Scientist: A histidine on one of the target's helices stands out in this site, lying against the second helix of our 90-residue minibinder. The target is a ribosomal RNA adenine methylase transferase N-terminal domain-containing protein from Pseudomonadota.

Its sequence is MNWDLLVFLKAWARSPRKVGAVIPSSPILAKAMAEQVELIPGQLVVELGAGTGAVTRALVERGIRPQDLIVIEMDPVFCSRLRQRFPQLQILNIDATRLEPVLRRHHIDSVDTIVSSLPLLSLDRKSQNAILRQSFRLLGGHGAFIQYTYGVGSPIHNRFYKGLGLSGQRISQIWRNMPPATIWRYRHK

The binder starts as MNEAFQAFLAEQLALFREDIERFVEEYGPPGSEEDRERIRRFIKKMRPHFMSRVSIWGDLNVDDGEEIEALAREAEAAFDAMVEEVLRRF

In silico complex, binder last:
């Protein structure tokens, strides 16, 4: 059992409903997610729902530098631990439904890549809508939204494809993950 | 002011100086107007990234909004001075 899983299980045992999320990403899934991020000079990458930091670590190991990464995590305990592990990262303790106004307050109005570990299909529709609309406004015509899911279908509902003009692509299936996962990339058409 | 901010600011300036110098060396040493414009666009993109780190640091470490604004002005001036120094070589 790895450290991230142990931390998740302890948090789950104390407040199962509040944690509510998913088993932390395996190292294999986290690496596969990070590999979807293009390394572009001057890029800005935002990670949504960092949790225990499995994907965060993979992004750093991929070569995403601290000045190129903003990490969003709602749980203040996870944020505290992430700051200890990654003292040079920009870690914001906010709800992802507040993404755009918070980034704009911090002088950021565009982002090149969003990497999401949020359980989008488990969120209420208002939260899904807020996160997706803000994310794609920040990404503009050239940015990409990278999401994994444990299901076989798209983690984004079809109504968002039409309303936001998105094109989505299943990039990878990670069969060695338990449970198996798929990675999706979305862009504006 | 505090020594913590000055250490943070120095670290951020060093990181962003390295990025700008690497971009100039790797992607377009100035010799044409196209090269100069490519460098200007990169710096224009980097400036809000630098300011976001200062702003986030301020929110985490400083309670007073007027102090946060003063730190931001100092950081902005330092960034601009660093850019001018780097570009003088071209």
């Amino acid at each position: 059992m790895n450290w991230d899983l142990l931390v998740f299980l302890k948090a789950w045992a104390r407040s199962p409903r509040k944690v509510g999320a998913v088993i932390p990403s395996s190292p294999i899934l986290a690496k596969a997610m990070a590999e979807q991020v293009e390394l572009i000079p001057g890029q800005l990458v935002v990670e949504l729902g960092a949790g225990t930091g499995a994907v965060t670590r993979a992004l750093v190991e991929r070569g995403i530098r601290p000045q190129d990464l903003i990490v969003i995590e709602m749980d203040p305990v996870f944020c505290s631990r992430l700051r200890q592990r990654f003292p040079q990262l920009q870690i914001l303790n906010i709800d992802a439904t507040r993404l755009e106004p918070v980034l704009r307050r911090h002088h950021i109005d565009s982002v090149d890549t969003i990497v999401s570990s949020l359980p989008l299909l488990s969120l209420d529709r208002k939260s899904q809508n807020a996160i997706l609309r803000q994310s794609f406004r920040l990404l503009g015509g050239h940015g990409a939204f990278i999401q994994y899911t444990y299901g076989v279908g798209s983690p984004i509902h079809n109504r968002f494809y039409k309303g936001l003009g998105l094109s989505g692509q299943r990039i990878s299936q990670i069969w060695r993950n338990m449970p198996p996962a798929t990675i999706w990339r979305y862009r504006h058409k | 002011m505090n020594e913590a901010f000055q250490a943070f600011l120095a670290e951020q300036l060093a990181l962003f100086r390295e990025d700008i110098e690497r971009f100039v060396e790797e992607y377009g040493p100035p010799g044409s107007e196209e090269d100069r414009e490519r460098i200007r666009r990169f710096i224009k993109k980097m400036r809000p990234h630098f300011m976001s780190r200062v702003s986030i640091w301020g929110d985490l470490n400083v309670d007073d909004g007027e102090e946060i604004e003063a730190l931001a002005r100092e950081a902005e001036a330092a960034f601009d001075a660093m850019v001018e120094e780097v570009l003088r070589r071209f």

Colleague: Every structure and change in binding here is a prediction, not a measurement. Each mutant builds on the best binder so far, the template.

Scientist: Binder Asp19 touches target Arg65 and Gln67, and binder Asp59 touches target Arg105 and that histidine, His106. What do p.Asp19Glu and p.Asp59His do?

Colleague: They are expected to hurt badly. No reliable pose emerges, so contacts cannot explain it, though losing the negative charge beside Arg105 may contribute.

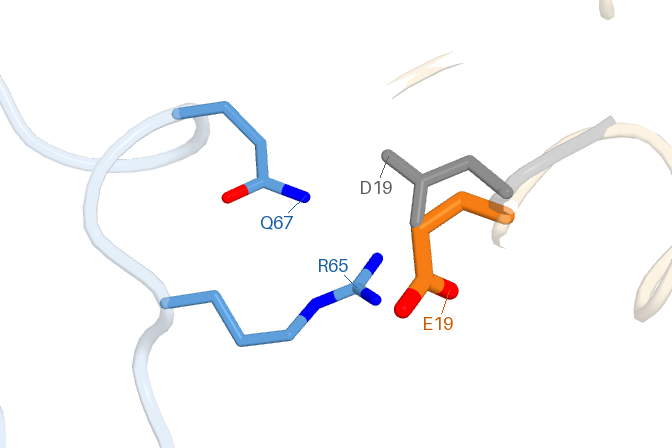
Mutation p.Asp19Glu is overlaid on the template's pose near target Arg65 and Gln67, with the old side chain gray, the new orange and target residues blue. In every panel, a dashed line is a polar contact in that particular model; the description keeps to bonds found in a majority of the models.

Scientist: Binder His49 rests against target Leu44. What about p.His49Lys, with p.Asp59Glu beside target Arg105 and His106?

Colleague: This is a better predicted binder and becomes the template. Lys49 adds a salt bridge to target Asp68 and a hydrogen bond to the Gln43 backbone, while Glu59 keeps the aspartate's contacts. The new charge pair plausibly helps, but neither mutation is isolated.

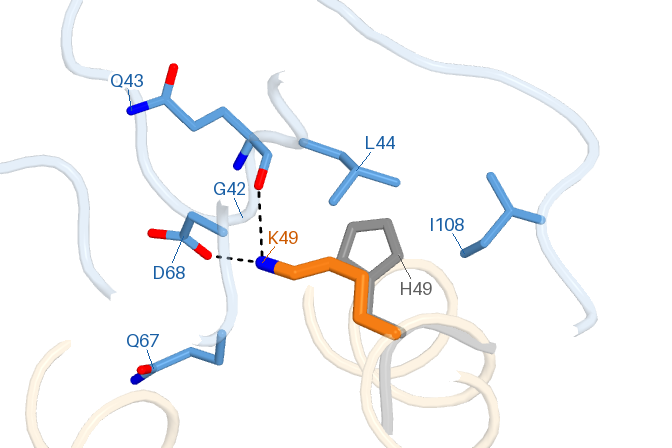
Mutation p.His49Lys is shown with target Gln43, Leu44 and Asp68.

Scientist: And p.Glu11Gln, p.Phe42Gln and p.Met46Val? Glu11 hydrogen-bonds to target Gln88, Phe42 covers target Pro41 and Gly42, and Met46 grazes that glycine.

Colleague: The modelled interaction gets weaker. The binder shifts, Gln11 bonds to the target's Pro87 backbone, and the other new residues make no lasting contact. Uncovering the Pro41 loop may be the cost.

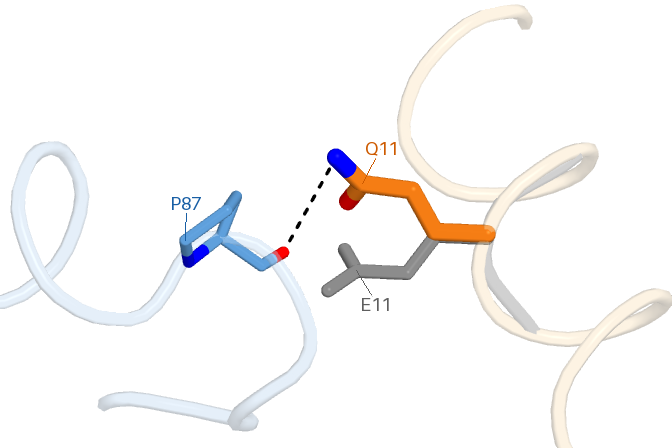
Mutation p.Glu11Gln appears near target Pro87, with the template overlaid on the new pose.

Scientist: Binder Glu18, Lys45 and Lys49 pair with target Arg65, Asp112 and Asp68, respectively. How do p.Glu18Tyr, p.Lys45Tyr and p.Lys49His fare?

Colleague: That mutant is far less likely to bind, by the model. Neither tyrosine settles on the target, and His49 bonds to the target's Gly42 backbone. The missing salt bridges probably matter.

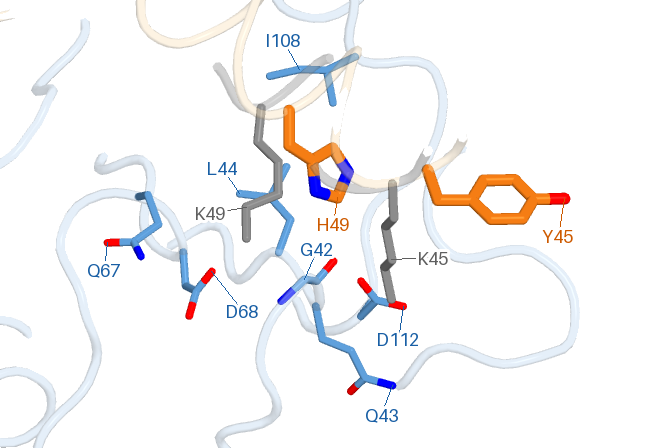
Mutations p.Lys49His and p.Lys45Tyr are shown with target Gly42, Asp68 and Asp112.

Scientist: Take p.Asp19Asn, p.Phe42Leu and p.Ser52His. Asp19 pairs with target Arg65, Phe42 covers the target's Pro41 loop, and Ser52 meets target Gln90, His106 and Ile108.

Colleague: It is a much poorer predicted binder, with no dependable placement. Lost charge or crowding by the histidine could be responsible, but there are no contacts to judge from.

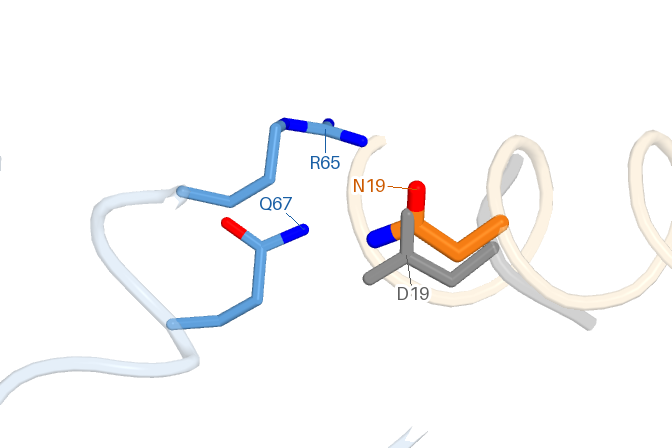
Mutation p.Asp19Asn is overlaid on the template's pose near target Arg65 and Gln67.

Scientist: Binder Arg53 hydrogen-bonds to the backbone of target Pro66 and Gln88. What if p.Arg53Met joins p.Glu11Asn and p.Phe42His, at the contacts with target Gln88 and Pro41?

Colleague: The modelled interaction gets much weaker. Met53 lies against target Ile70 and Gln90, Asn11 still touches Gln88, and His42 disengages. Methionine cannot donate arginine's side-chain hydrogen bonds, which may explain part of the loss.

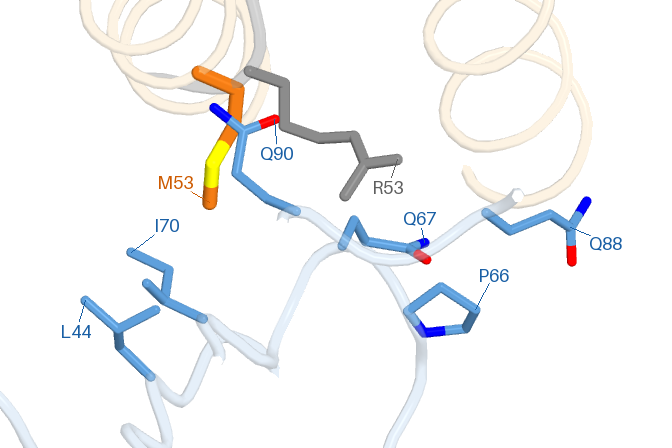
Mutation p.Arg53Met is shown with target Pro66, Ile70, Gln88 and Gln90.

Scientist: What of p.Lys45Met, p.Ile56Thr and p.Glu59Asn? Lys45 and Glu59 pair with target Asp112 and Arg105, while Ile56 sits against target Gln90, Leu92 and His106.

Colleague: Together they are expected to hurt greatly, and the pose is uncertain. Removing charges while making a hydrophobic contact polar offers several possible causes.

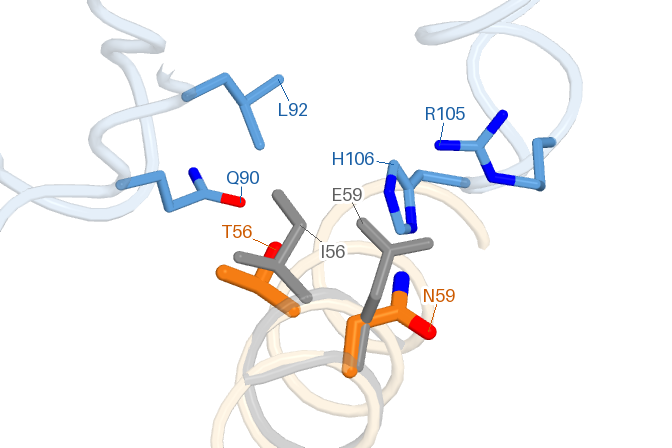
Mutations p.Ile56Thr and p.Glu59Asn are overlaid on the template's pose near target Leu92, Arg105 and His106.

Scientist: Binder Ser32 lies in a loop without a target partner, and Lys49 meets target Gln43, Leu44 and Asp68. What happens with p.Ser32Thr and p.Lys49Arg?

Colleague: Binding becomes far less likely, by the model. Yet Arg49 keeps the salt bridge and adds backbone bonds. Binder Ser52 loses its bond to target Gln90, but the contacts do not readily explain so large a drop.

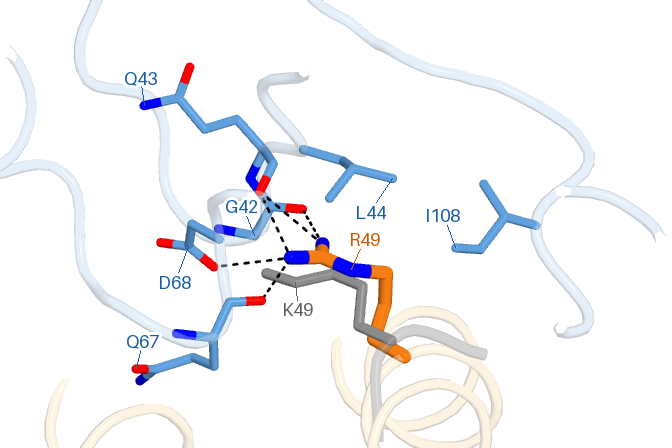
Mutation p.Lys49Arg appears with target Gly42, Gln43, Gln67 and Asp68.

Scientist: Consider p.Gln12Asp, p.Gly28Ala and p.Met46Gln. Of the old residues, only Met46 reaches the target, brushing Gly42.

Colleague: These are expected to help, and all enter the template. Gln46 rests on Gly42 and hydrogen-bonds to its backbone. An amide suits exposed backbone, a plausible reason, although the other mutations could contribute.

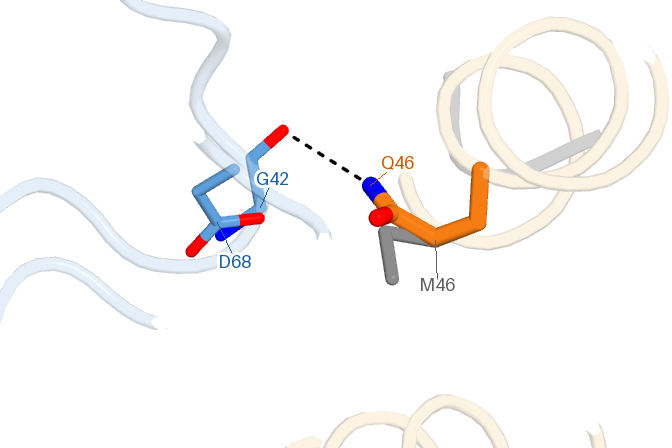
Mutation p.Met46Gln is shown with target Gly42 and Asp68.

Scientist: How about p.Glu18Phe and p.Ile56Val? Glu18 pairs with target Arg65, and Ile56 occupies the patch around target Leu92.

Colleague: The modelled interaction is about unchanged, so the template stays. Phe18 leans on Arg65 and Val56 keeps isoleucine's partners, though binder Gln46 leaves target Gly42. A smaller branched side chain seems tolerable at 56.

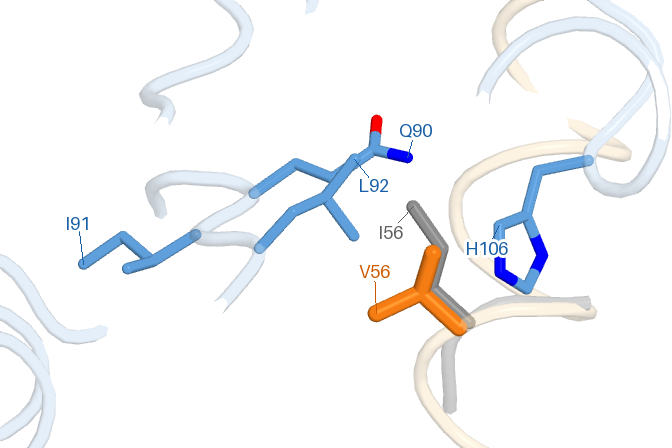
Mutation p.Ile56Val appears with target Gln90, Leu92 and His106.

Scientist: Binder Phe42, Pro48 and Lys49 touch target Pro41, His107 and Asp68, respectively. What follows from p.Phe42Leu, p.Pro48Gln and p.Lys49Val?

Colleague: A far poorer predicted binder. Leu42 and Gln48 find no stable partners, and Val49 only skims target Gln67. Losing both the salt bridge and the loop packing is a likely cause.

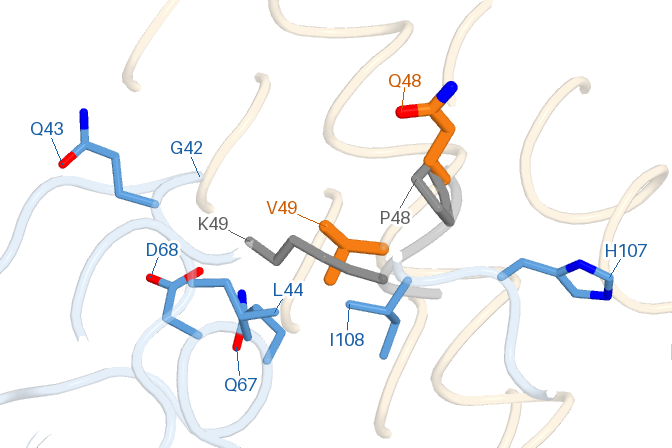
Mutations p.Lys49Val and p.Pro48Gln are shown with target Gln67, Asp68 and His107.

Scientist: And p.Lys45Val, p.Gln46Leu and p.Arg53Tyr? The old side chains bond to target Asp112, the Gly42 backbone, and the Pro66 and Gln88 backbone, in that order.

Colleague: By the model, this mutant is much less likely to bind. It has no trustworthy pose, so blaming the removal of those polar groups remains a guess.

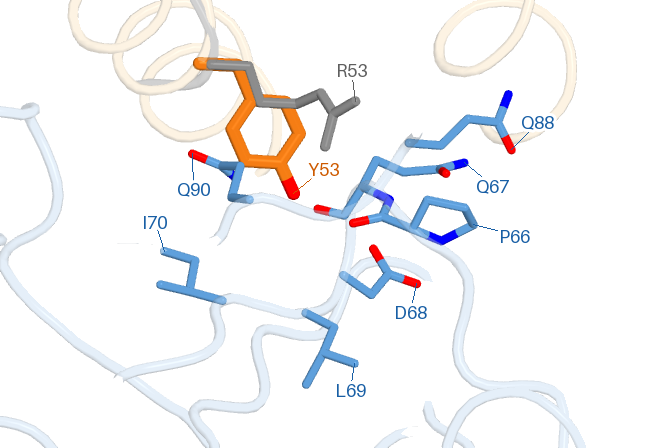
Mutation p.Arg53Tyr is overlaid on the template's pose near target Pro66, Gln88 and Gln90.

Scientist: With binder Lys49 on target Asp68 and binder Ile56 on target Leu92, what do p.Lys49Ile and p.Ile56Phe give?

Colleague: A much weaker modelled interaction. Ile49 touches target Gln67, while Phe56 keeps the old partners and also reaches target Val102. The lost salt bridge is a likely cause, though the ring's bulk could also cost something.

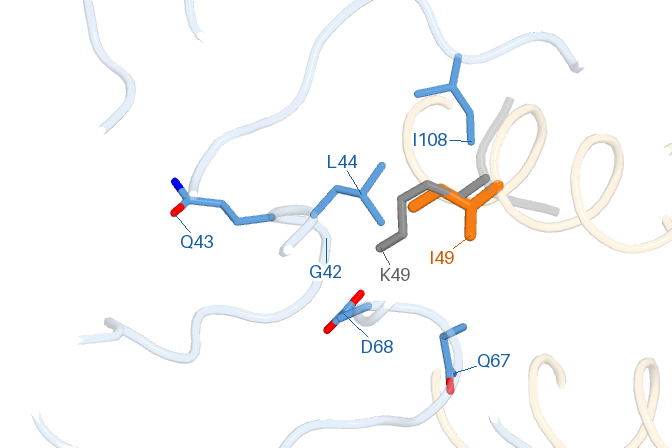
Mutation p.Lys49Ile appears with target Gln43, Gln67 and Asp68.

Scientist: Binder Leu15 bonds through its backbone to target Gln67, and Phe42 covers target Pro41 and Gly42. What about p.Leu15Ala with p.Phe42Glu?

Colleague: The pair is expected to hurt. Ala15 touches Gln67 and bonds through its backbone to target Arg65, but Glu42 holds nothing, and binder Lys45 loses target Asp112. A carboxylate probably replaces the ring's packing poorly.

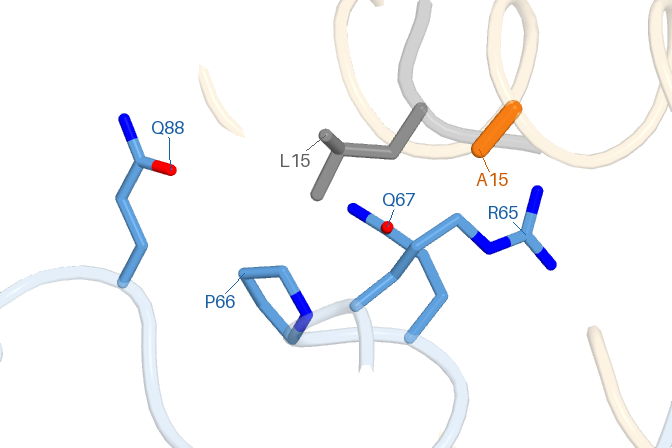
Mutation p.Leu15Ala is shown with target Arg65 and Gln67.

Scientist: Take p.Glu11Thr, p.Asp19Gln and p.Arg53Asp, where the old residues bond to target Gln88, Arg65 and the Pro66 and Gln88 backbone.

Colleague: That is a much poorer predicted binder, lacking a convincing pose. Aspartate cannot donate hydrogen bonds to backbone carbonyls as arginine does, though neutralizing binder Asp19 may also matter.

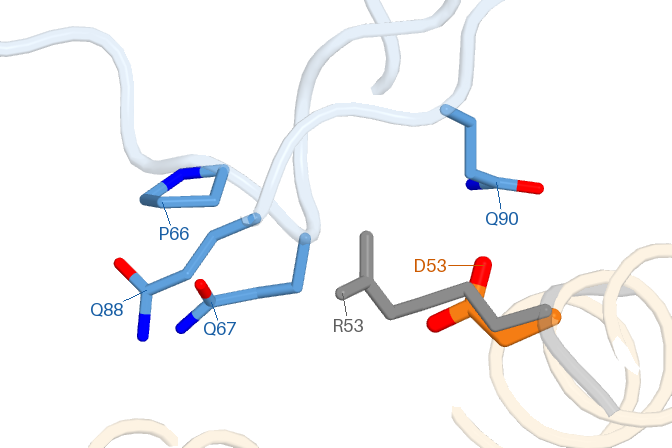
Mutation p.Arg53Asp is overlaid on the template's pose near target Pro66 and Gln88.

Scientist: What comes of p.Leu15Val and p.Ser52Gly? Leu15 has its backbone bond to target Gln67, while Ser52 bonds to target Gln90 and touches His106 and Ile108.

Colleague: The modelled interaction gets stronger, making this the template. Val15 sits against Gln67, Gly52 only grazes His106 and Ile108, and binder Asp12 gains a bond to Gln67 as binder Asp19 loses one. The backbone of binder Arg53 now bonds to Gln90. Glycine may let the helix settle closer, but the mutations' effects cannot be separated.

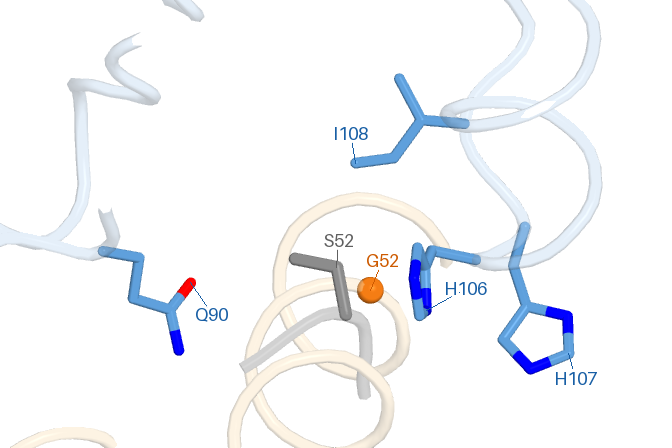
Mutation p.Ser52Gly appears with target Gln90, His106 and Ile108.

Scientist: Binder Arg53 still holds the target's Pro66 backbone, and Ile56 touches target Ile70, Gln90, Leu92 and His106. How do p.Arg53Trp and p.Ile56Asn fare?

Colleague: They are expected to hurt severely. With no credible pose, I can only suggest that tryptophan fits arginine's space poorly, or that asparagine is too polar for the Leu92 patch.

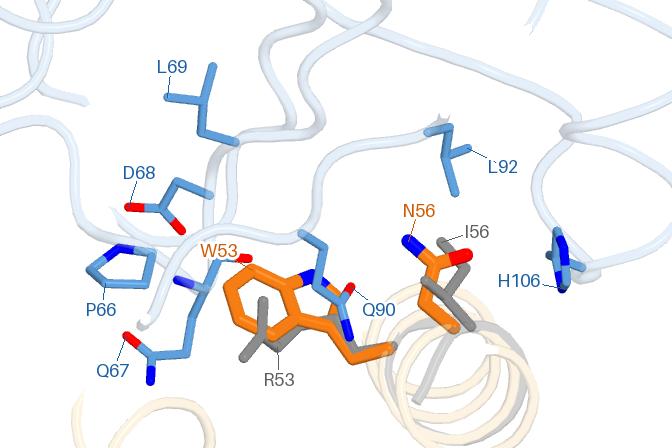
Mutations p.Arg53Trp and p.Ile56Asn are overlaid on the template's pose near target Pro66, Gln90 and Leu92.

Scientist: And p.Pro48Ser with p.Trp57Tyr? Pro48 lightly brushes target His106, His107 and Ile108, as Trp57 does target Gln90.

Colleague: The mutant is about as likely to bind, by the model, and the template stays. Ser48 bonds to the His107 backbone, while Tyr57 hardly reaches Gln90. Both positions may be peripheral.

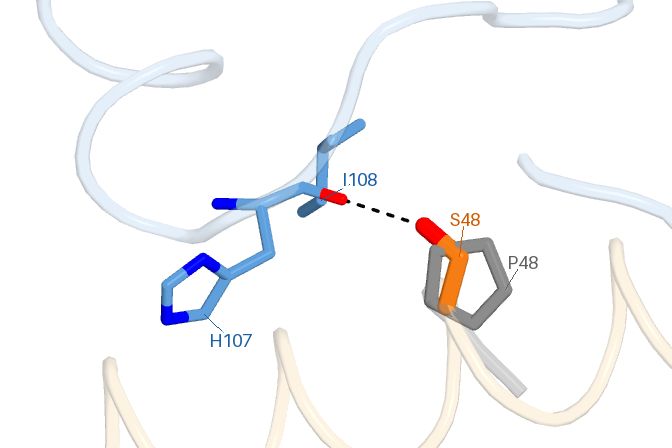
Mutation p.Pro48Ser is shown with target His107 and Ile108.

Scientist: Which design comes out best overall?

Colleague: The template carrying p.Gln12Asp, p.Leu15Val, p.Gly28Ala, p.Met46Gln, p.His49Lys, p.Ser52Gly and p.Asp59Glu. It is a far better predicted binder than the starting design, with a confidently modelled interface.

Its sequence is MNEAFQAFLAEDLAVFREDIERFVEEYAPPGSEEDRERIRRFIKKQRPKFMGRVSIWGELNVDDGEEIEALAREAEAAFDAMVEEVLRRF

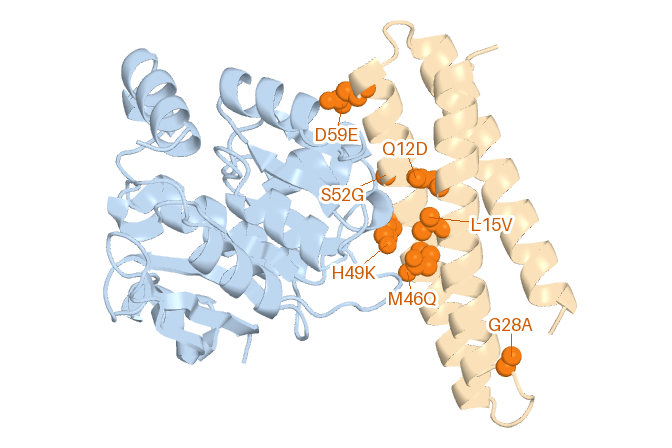
The whole final complex shows the target in pale blue and the binder in pale orange, with side chains that differ from the start as orange spheres.

Scientist: So what does this target want from a binder?

Colleague: The predictions favor matched charges along the binder's second helix: Lys45 for target Asp112, Lys49 for target Asp68, and an acid at 59 for target Arg105 and His106. They also favor hydrogen-bond donors facing bare backbone, with Gln46 at target Gly42 and Arg53 at target Pro66. For packing, they prefer Phe42 over the target's Gly42 loop, isoleucine or perhaps valine at 56 against target Leu92, and a small residue at 52, while binder Ser55 bonds to target His106. On the first helix, Asp12, Val15 and Phe16 gather around target Gln67, and Asp19 pairs with target Arg65.

The predictions argue against polar residues at binder position 56 and against replacing Asp19, Phe42, Lys45, Lys49 or Arg53, even where the charge is kept. Those mutations always come with others, so the evidence is firmer for the overall pattern than for any single position.